Interviewer: This site offers a strand whose backbone needs hydrogen-bond partners, beside a sheet face that mixes greasy and polar side chains. How can a 63-residue minibinder satisfy both?

The target is a DUF3467 domain-containing protein from the FCB group: MIKTPPRINVRPEDADGVYSNIALVSFSRAEFVLDFARQMPGVPSASLKARIILSPHRVKALVAALESQVKVYESKYGKLEDNDPQGAIGFQNPPGLPPAEE

The starting binder is: MSRLERLLRAVQPLIAEQLRRSADGSPREFAVLDEDTGRIYRGEASNEEALREVLRRLLEENQ

Predicted structure:
Amino acid sequence: MIKTPPRINVRPEDADGVYSNIALVSFSRAEFVLDFARQMPGVPSASLKARIILSPHRVKALVAALESQVKVYESKYGKLEDNDPQGAIGFQNPPGLPPAEE
Amino acid sequence: MSRLERLLRAVQPLIAEQLRRSADGSPREFAVLDEDTGRIYRGEASNEEALREVLRRLLEENQ
Repeated sequence: MIKTPPRINVRPEDADGVYSNIALVSFSRAEFVLDFARQMPGVPSASLKARIILSPHRVKALVAALESQVKVYESKYGKLEDNDPQGAIGFQNPPGLPPAEE
Repeated sequence: MSRLERLLRAVQPLIAEQLRRSADGSPREFAVLDEDTGRIYRGEASNEEALREVLRRLLEENQ
């Protein structure tokens, strides 16, 4: 039996995905690096679970795709409510809150 | 130890490793998303010493 891989090669160990609770986005002129890591509660260290290296143009395209899919999601299921404002301190939704943080 | 301090300590070696890989002294911009709160913490550093100072300042400013 010949195993013809799909156009996207999905090995068994890759199909389950990885759990992550930290996202780190960084860049220099030539590249962006997206690191996804897992930190266990109470521990000041984390394990790197995935690292994706992308050119700046590819990241720009990814952002557009993500924004598009979030808009489709919201049109079907309702607006994603909050994200509690980062003003964790007590100025929730003050007049100066940047609208773009949505 | 605060939640923010644990987060910043966890990402420091990742950013430091990225600085070592580039090896040209160029600044490296970074953004850390705390997925539990949705907060984003940003900084820029060209070497590990600067990174430690940036992270220390982020911790102080956001306590």

Designer: Its first strand pairs with target A23, V25 and F27, while its first helix covers target I22 and L24 and reaches the loop around P44. Nothing here is measured: every structure and every effect on binding is a computed prediction.

Interviewer: How does the first candidate, I40→V, compare with the starting binder?

Designer: Predicted binding matches closely, so the start stays. In the binder's second strand, I40 has no steady target contact. Valine gains a backbone hydrogen bond to target I89, which binder R39 now touches too, without evident benefit.

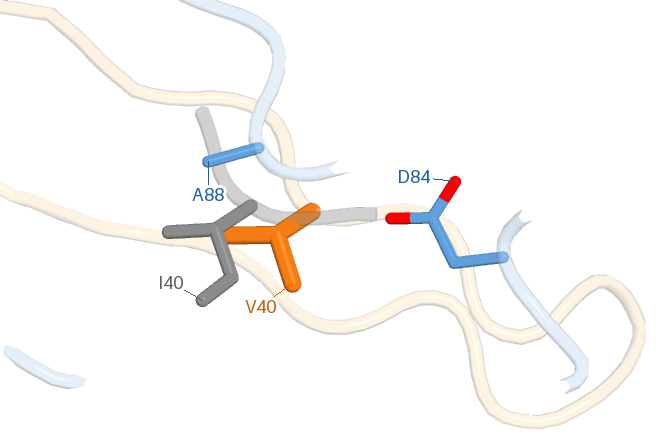
I40→V near target D84 and A88, with the old side chain gray, the new one orange and target residues blue. In every panel, a dashed line is a polar contact in that particular model; the discussion ignores those that don't recur across predictions.

Interviewer: Does R28→E with E35→Q outperform the start?

Designer: No, they are predicted to perform alike, and neither substitution is kept. On the binder's first strand, E28 still hydrogen-bonds to target S26 but loses arginine's salt bridge to E31 and contact with F27. In the following loop, Q35 adds hydrogen bonds to target S20, N21 and I22. Binder Q18 loses its bonds to target S26 and D35. Gains and losses may cancel.

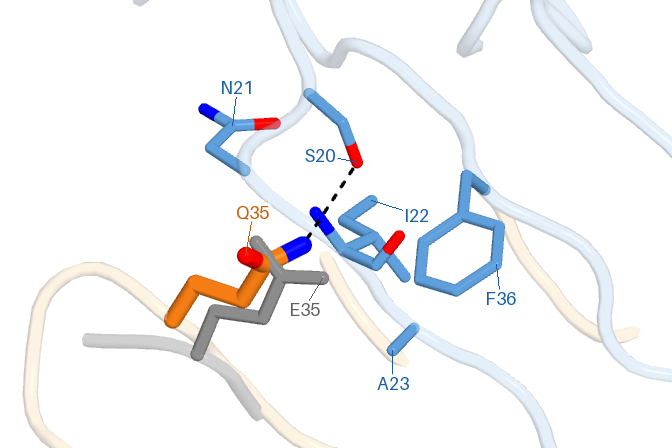
E35→Q with target S20, N21, I22, A23 and F36.

Interviewer: Is binding lower or higher after E17→H?

Designer: Essentially the same in the prediction, so E17 stays. This helix position trades a salt bridge with target R51 for a hydrogen bond, and the pose shifts. That charge pair seems replaceable.

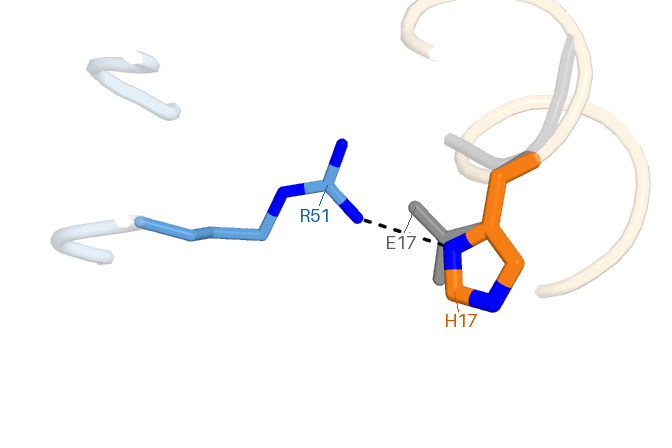
E17→H with target R51, the old binder laid onto the new pose.

Interviewer: How does E29→P compare?

Designer: It is predicted to outperform the start and becomes the best design so far. Like glutamate, proline rests against target F27 and keeps the backbone hydrogen bond to it. The pose shifts: binder F30 reaches target L24 and binder E35 bonds to S20 and N21, though binder L14 leaves target L48. Proline restricts backbone motion, which may steady this end of the strand.

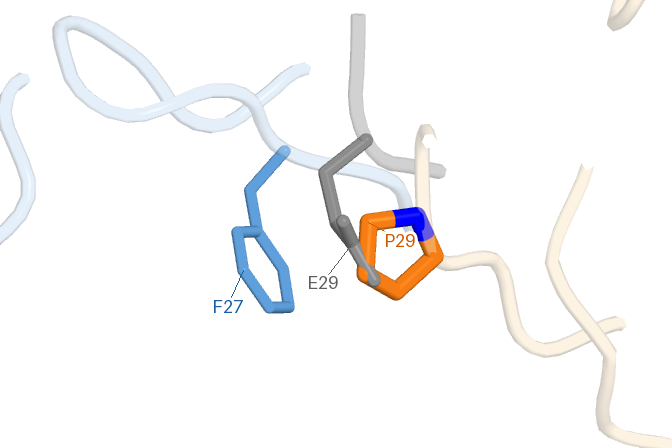
E29→P with target F27.

Interviewer: Does R28→N with D36→N outperform that design?

Designer: No, predicted binding is far weaker, and both are dropped. Arginine's grip on target S26 and F27 shrinks to a graze of F27, and loop residue 36 loses its hydrogen bond to target N21. Binder P29 also loses its backbone bond. Both ends of the paired strand appear to loosen, so neither substitution can be blamed alone.

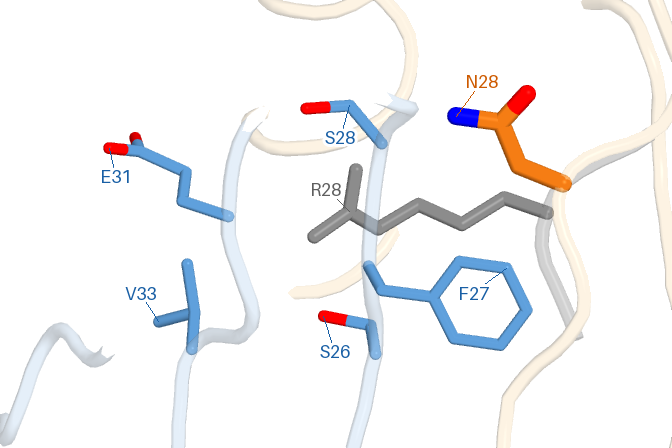
R28→N with target S26, F27, S28, E31 and V33.

Interviewer: Is binding lower or higher after F30→L with L33→Q?

Designer: Much lower, by prediction, so neither stays. Within the binder's strand, L30 still meets target S26 but loses phenylalanine's reach to L24. Q33 keeps the backbone bond to target A23 without leucine's packing there. Reduced nonpolar cover is a plausible cause, though the two effects cannot be separated.

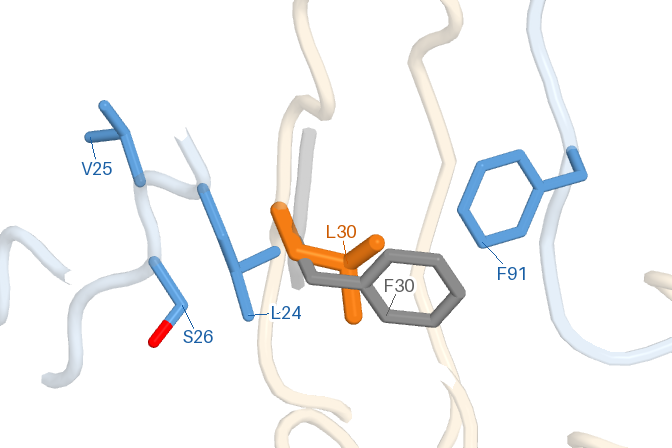
F30→L with target L24, V25, S26 and F91.

Interviewer: How does R9→T with L14→I compare with the best design so far?

Designer: It comes out ahead in predicted binding, and both are carried forward. These helix positions keep their partners, target P44 for residue 9 and L24 for residue 14. Binder M1 and A10 gain contact with P44, and binder V11 with L24, while binder F30 leaves L24 and a few other contacts lapse. The helix may seat better, but credit belongs to the pair.

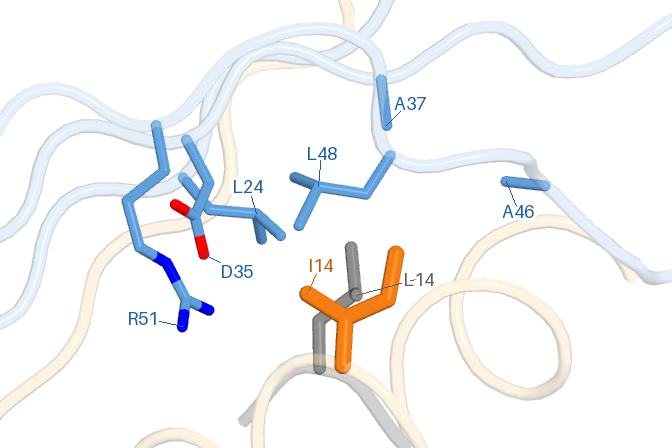
L14→I with target L24, D35, A37, A46, L48 and R51.

Interviewer: Does E35→M outperform that design?

Designer: Yes, it is predicted to, making it the best design so far. Methionine keeps glutamate's backbone bond to target N21 and its contacts with N21 and I22, then extends to A23 and F36. A flexible, nonpolar side chain probably suits that greasy patch better than a carboxylate, which is costly to take out of water.

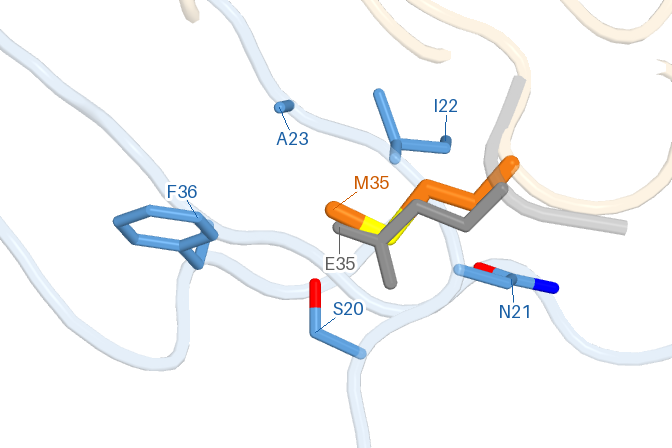
E35→M with target S20, N21, I22, A23 and F36.

Interviewer: Is binding lower or higher after F30→W?

Designer: Neither; the prediction is essentially unchanged, and F30 stays. Both rings lie against target S26, so the larger one seems tolerated but finds no new partner.

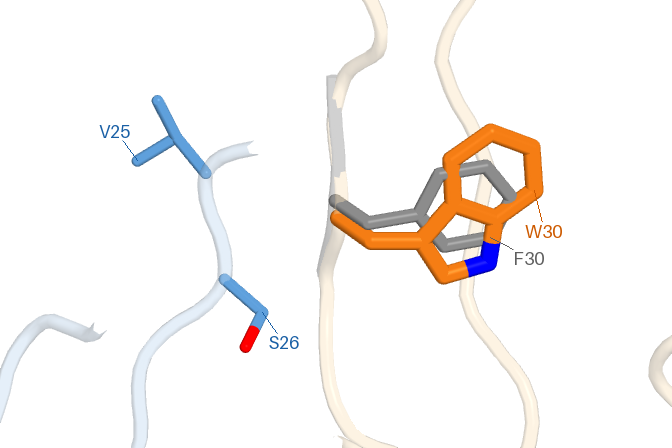
F30→W with target V25 and S26.

Interviewer: How does A10→L compare?

Designer: Its predicted binding falls short, so alanine stays. A10 nestles against target P44, S45 and A46. Leucine exchanges P44 for Q39, while binder M1 loses P44 and binder R6 loses G42 and its hydrogen bond to Q39. The extra bulk likely pries the helix from this target loop.

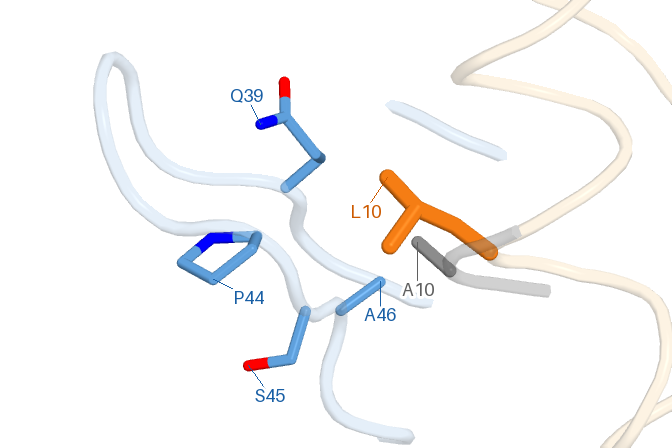
A10→L with target Q39, P44, S45 and A46.

Interviewer: Does R28→E on its own outperform the best design so far?

Designer: No, it is predicted to underperform and is dropped. The hydrogen bond to target S26 and salt bridge to E31 go, leaving only faint contact with F27 and S28. Binder Q18 again loses its hydrogen bonds. Placing an acid near target E31 is probably unfavorable. The earlier candidate with this substitution held level, but it kept the S26 bond and had Q35, which may have compensated.

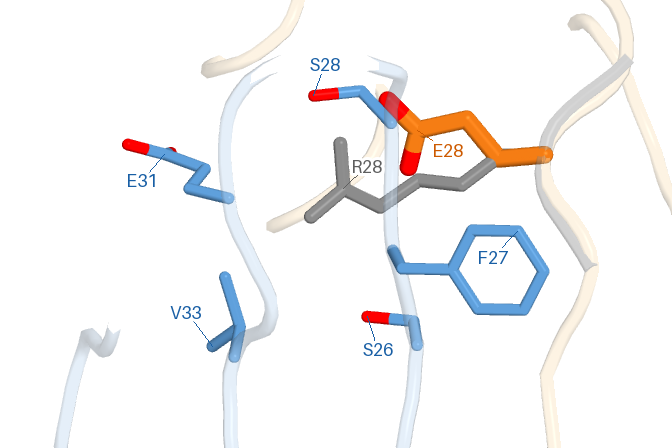
R28→E with target S26, F27, S28, E31 and V33.

Interviewer: Is binding lower or higher after R28→K with L33→I?

Designer: Far lower in the prediction, and neither is kept. Lysine touches target S28 but reproduces none of arginine's contacts. I33 retains leucine's backbone bond and packing with target A23, although binder M35 loses target F36. Positive charge alone may not replace arginine's reach and hydrogen bonding, but isoleucine could share the blame.

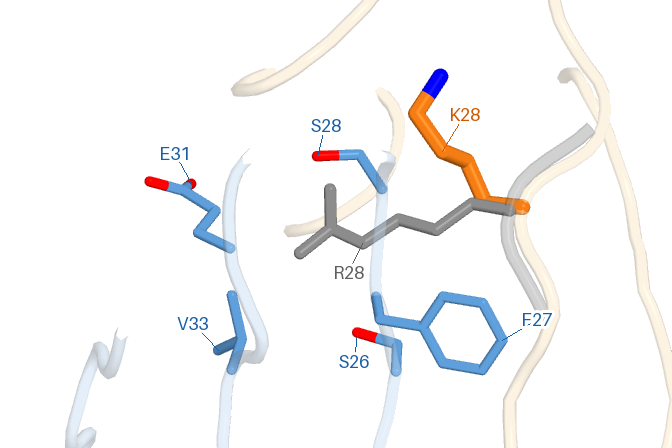
R28→K with target S26, F27, S28, E31 and V33.

Interviewer: How does L7→R compare?

Designer: It is predicted to bind less well, so leucine stays. This helix position still touches target I22, and arginine adds a hydrogen bond to Q39. However, binder V11 loses target I22 and L24. A charge beside this nonpolar patch seems to cost more than the new bond returns.

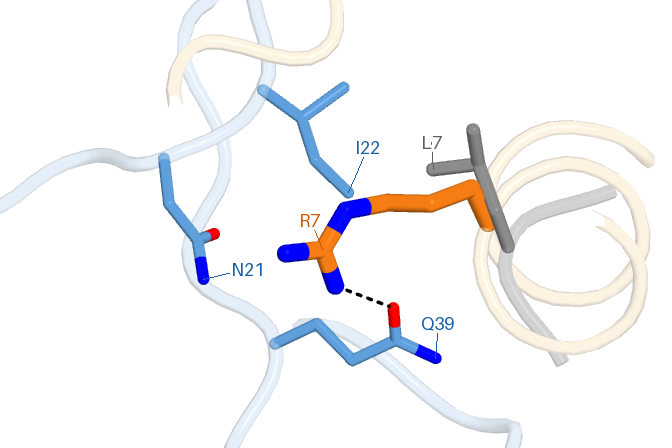
L7→R with target N21, I22 and Q39.

Interviewer: Does D36→E outperform the best design so far?

Designer: No, predicted binding is similar, and D36 stays. The longer acid keeps the hydrogen bond to target N21, lies against that residue and adds a bond to Y19. Exposed hydrogen bonds compete with water, which may explain the lack of gain.

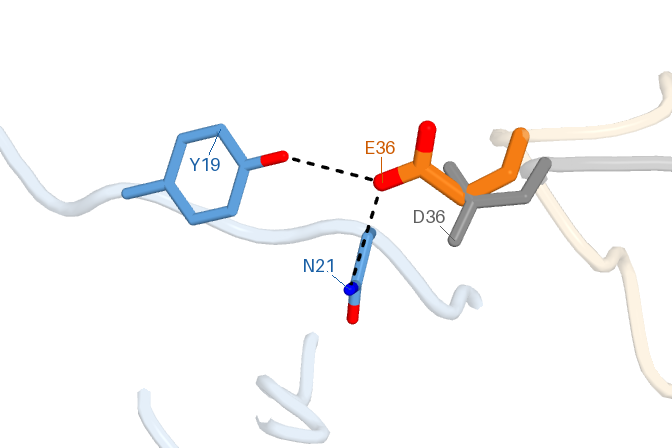
D36→E with target Y19 and N21.

Interviewer: Is binding lower or higher after V11→L with R39→E?

Designer: About the same, as modelled, so neither is adopted. In the helix, L11 keeps target I22 but loses L24, which binder Q18 and F30 now touch, perhaps making up for it. Residue 39, in the second strand, has no steady target contact with either charge.

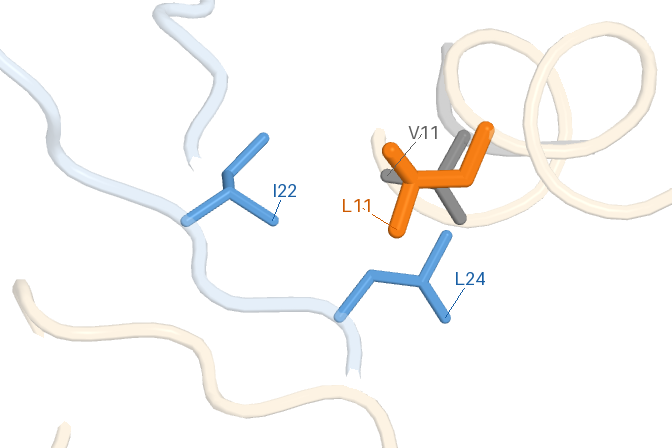
V11→L with target I22 and L24.

Interviewer: How does V32→A compare?

Designer: It falls short in predicted binding and is dropped. From the binder's strand, valine presses against target L24, whereas alanine only skims A23 and L24. Binder V11 also loses target I22 and L24, suggesting that V32 supports the nonpolar cluster where helix and strand meet.

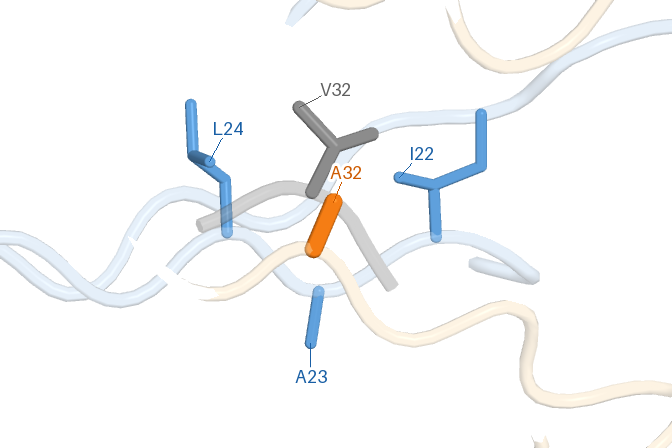
V32→A with target I22, A23 and L24.

Interviewer: Which design is best overall?

Designer: The one carrying E29→P, R9→T, L14→I and E35→M. It is predicted to bind far better than the start, with a confidently modelled interface.

Its sequence is: MSRLERLLTAVQPIIAEQLRRSADGSPRPFAVLDMDTGRIYRGEASNEEALREVLRRLLEENQ

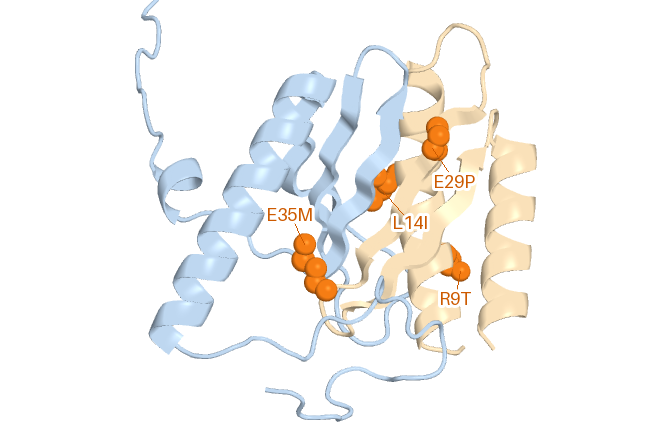
The whole final complex, with the target pale blue, the binder pale orange and side chains that differ from the start as orange spheres.

Interviewer: What does this target want from a binder?

Designer: The predictions favor a strand pairing through binder positions 29, 31, 33 and 35 with target F27, V25, A23 and N21. Proline suits 29, and methionine at 35 reaches target F36. At the ends, they favor arginine at 28, facing target S26 and E31, and an acid at 36, bonding to target N21.

Nonpolar side chains at binder 7, 11, 14, 15 and 32 cover target I22 and L24, with isoleucine at 14 favored in combination with threonine at 9. Small alanine at 10 fits the target's P44 loop, either aromatic tried serves at 30, and binder Q18 bonds to target S26 and D35.

The predictions argue against bulk at 10, arginine at 7, trimming 32 to alanine and giving up arginine at 28. Replacing L33 is suspect, though seen only in pairs. Extra hydrogen bonds alone do not reliably improve predicted binding.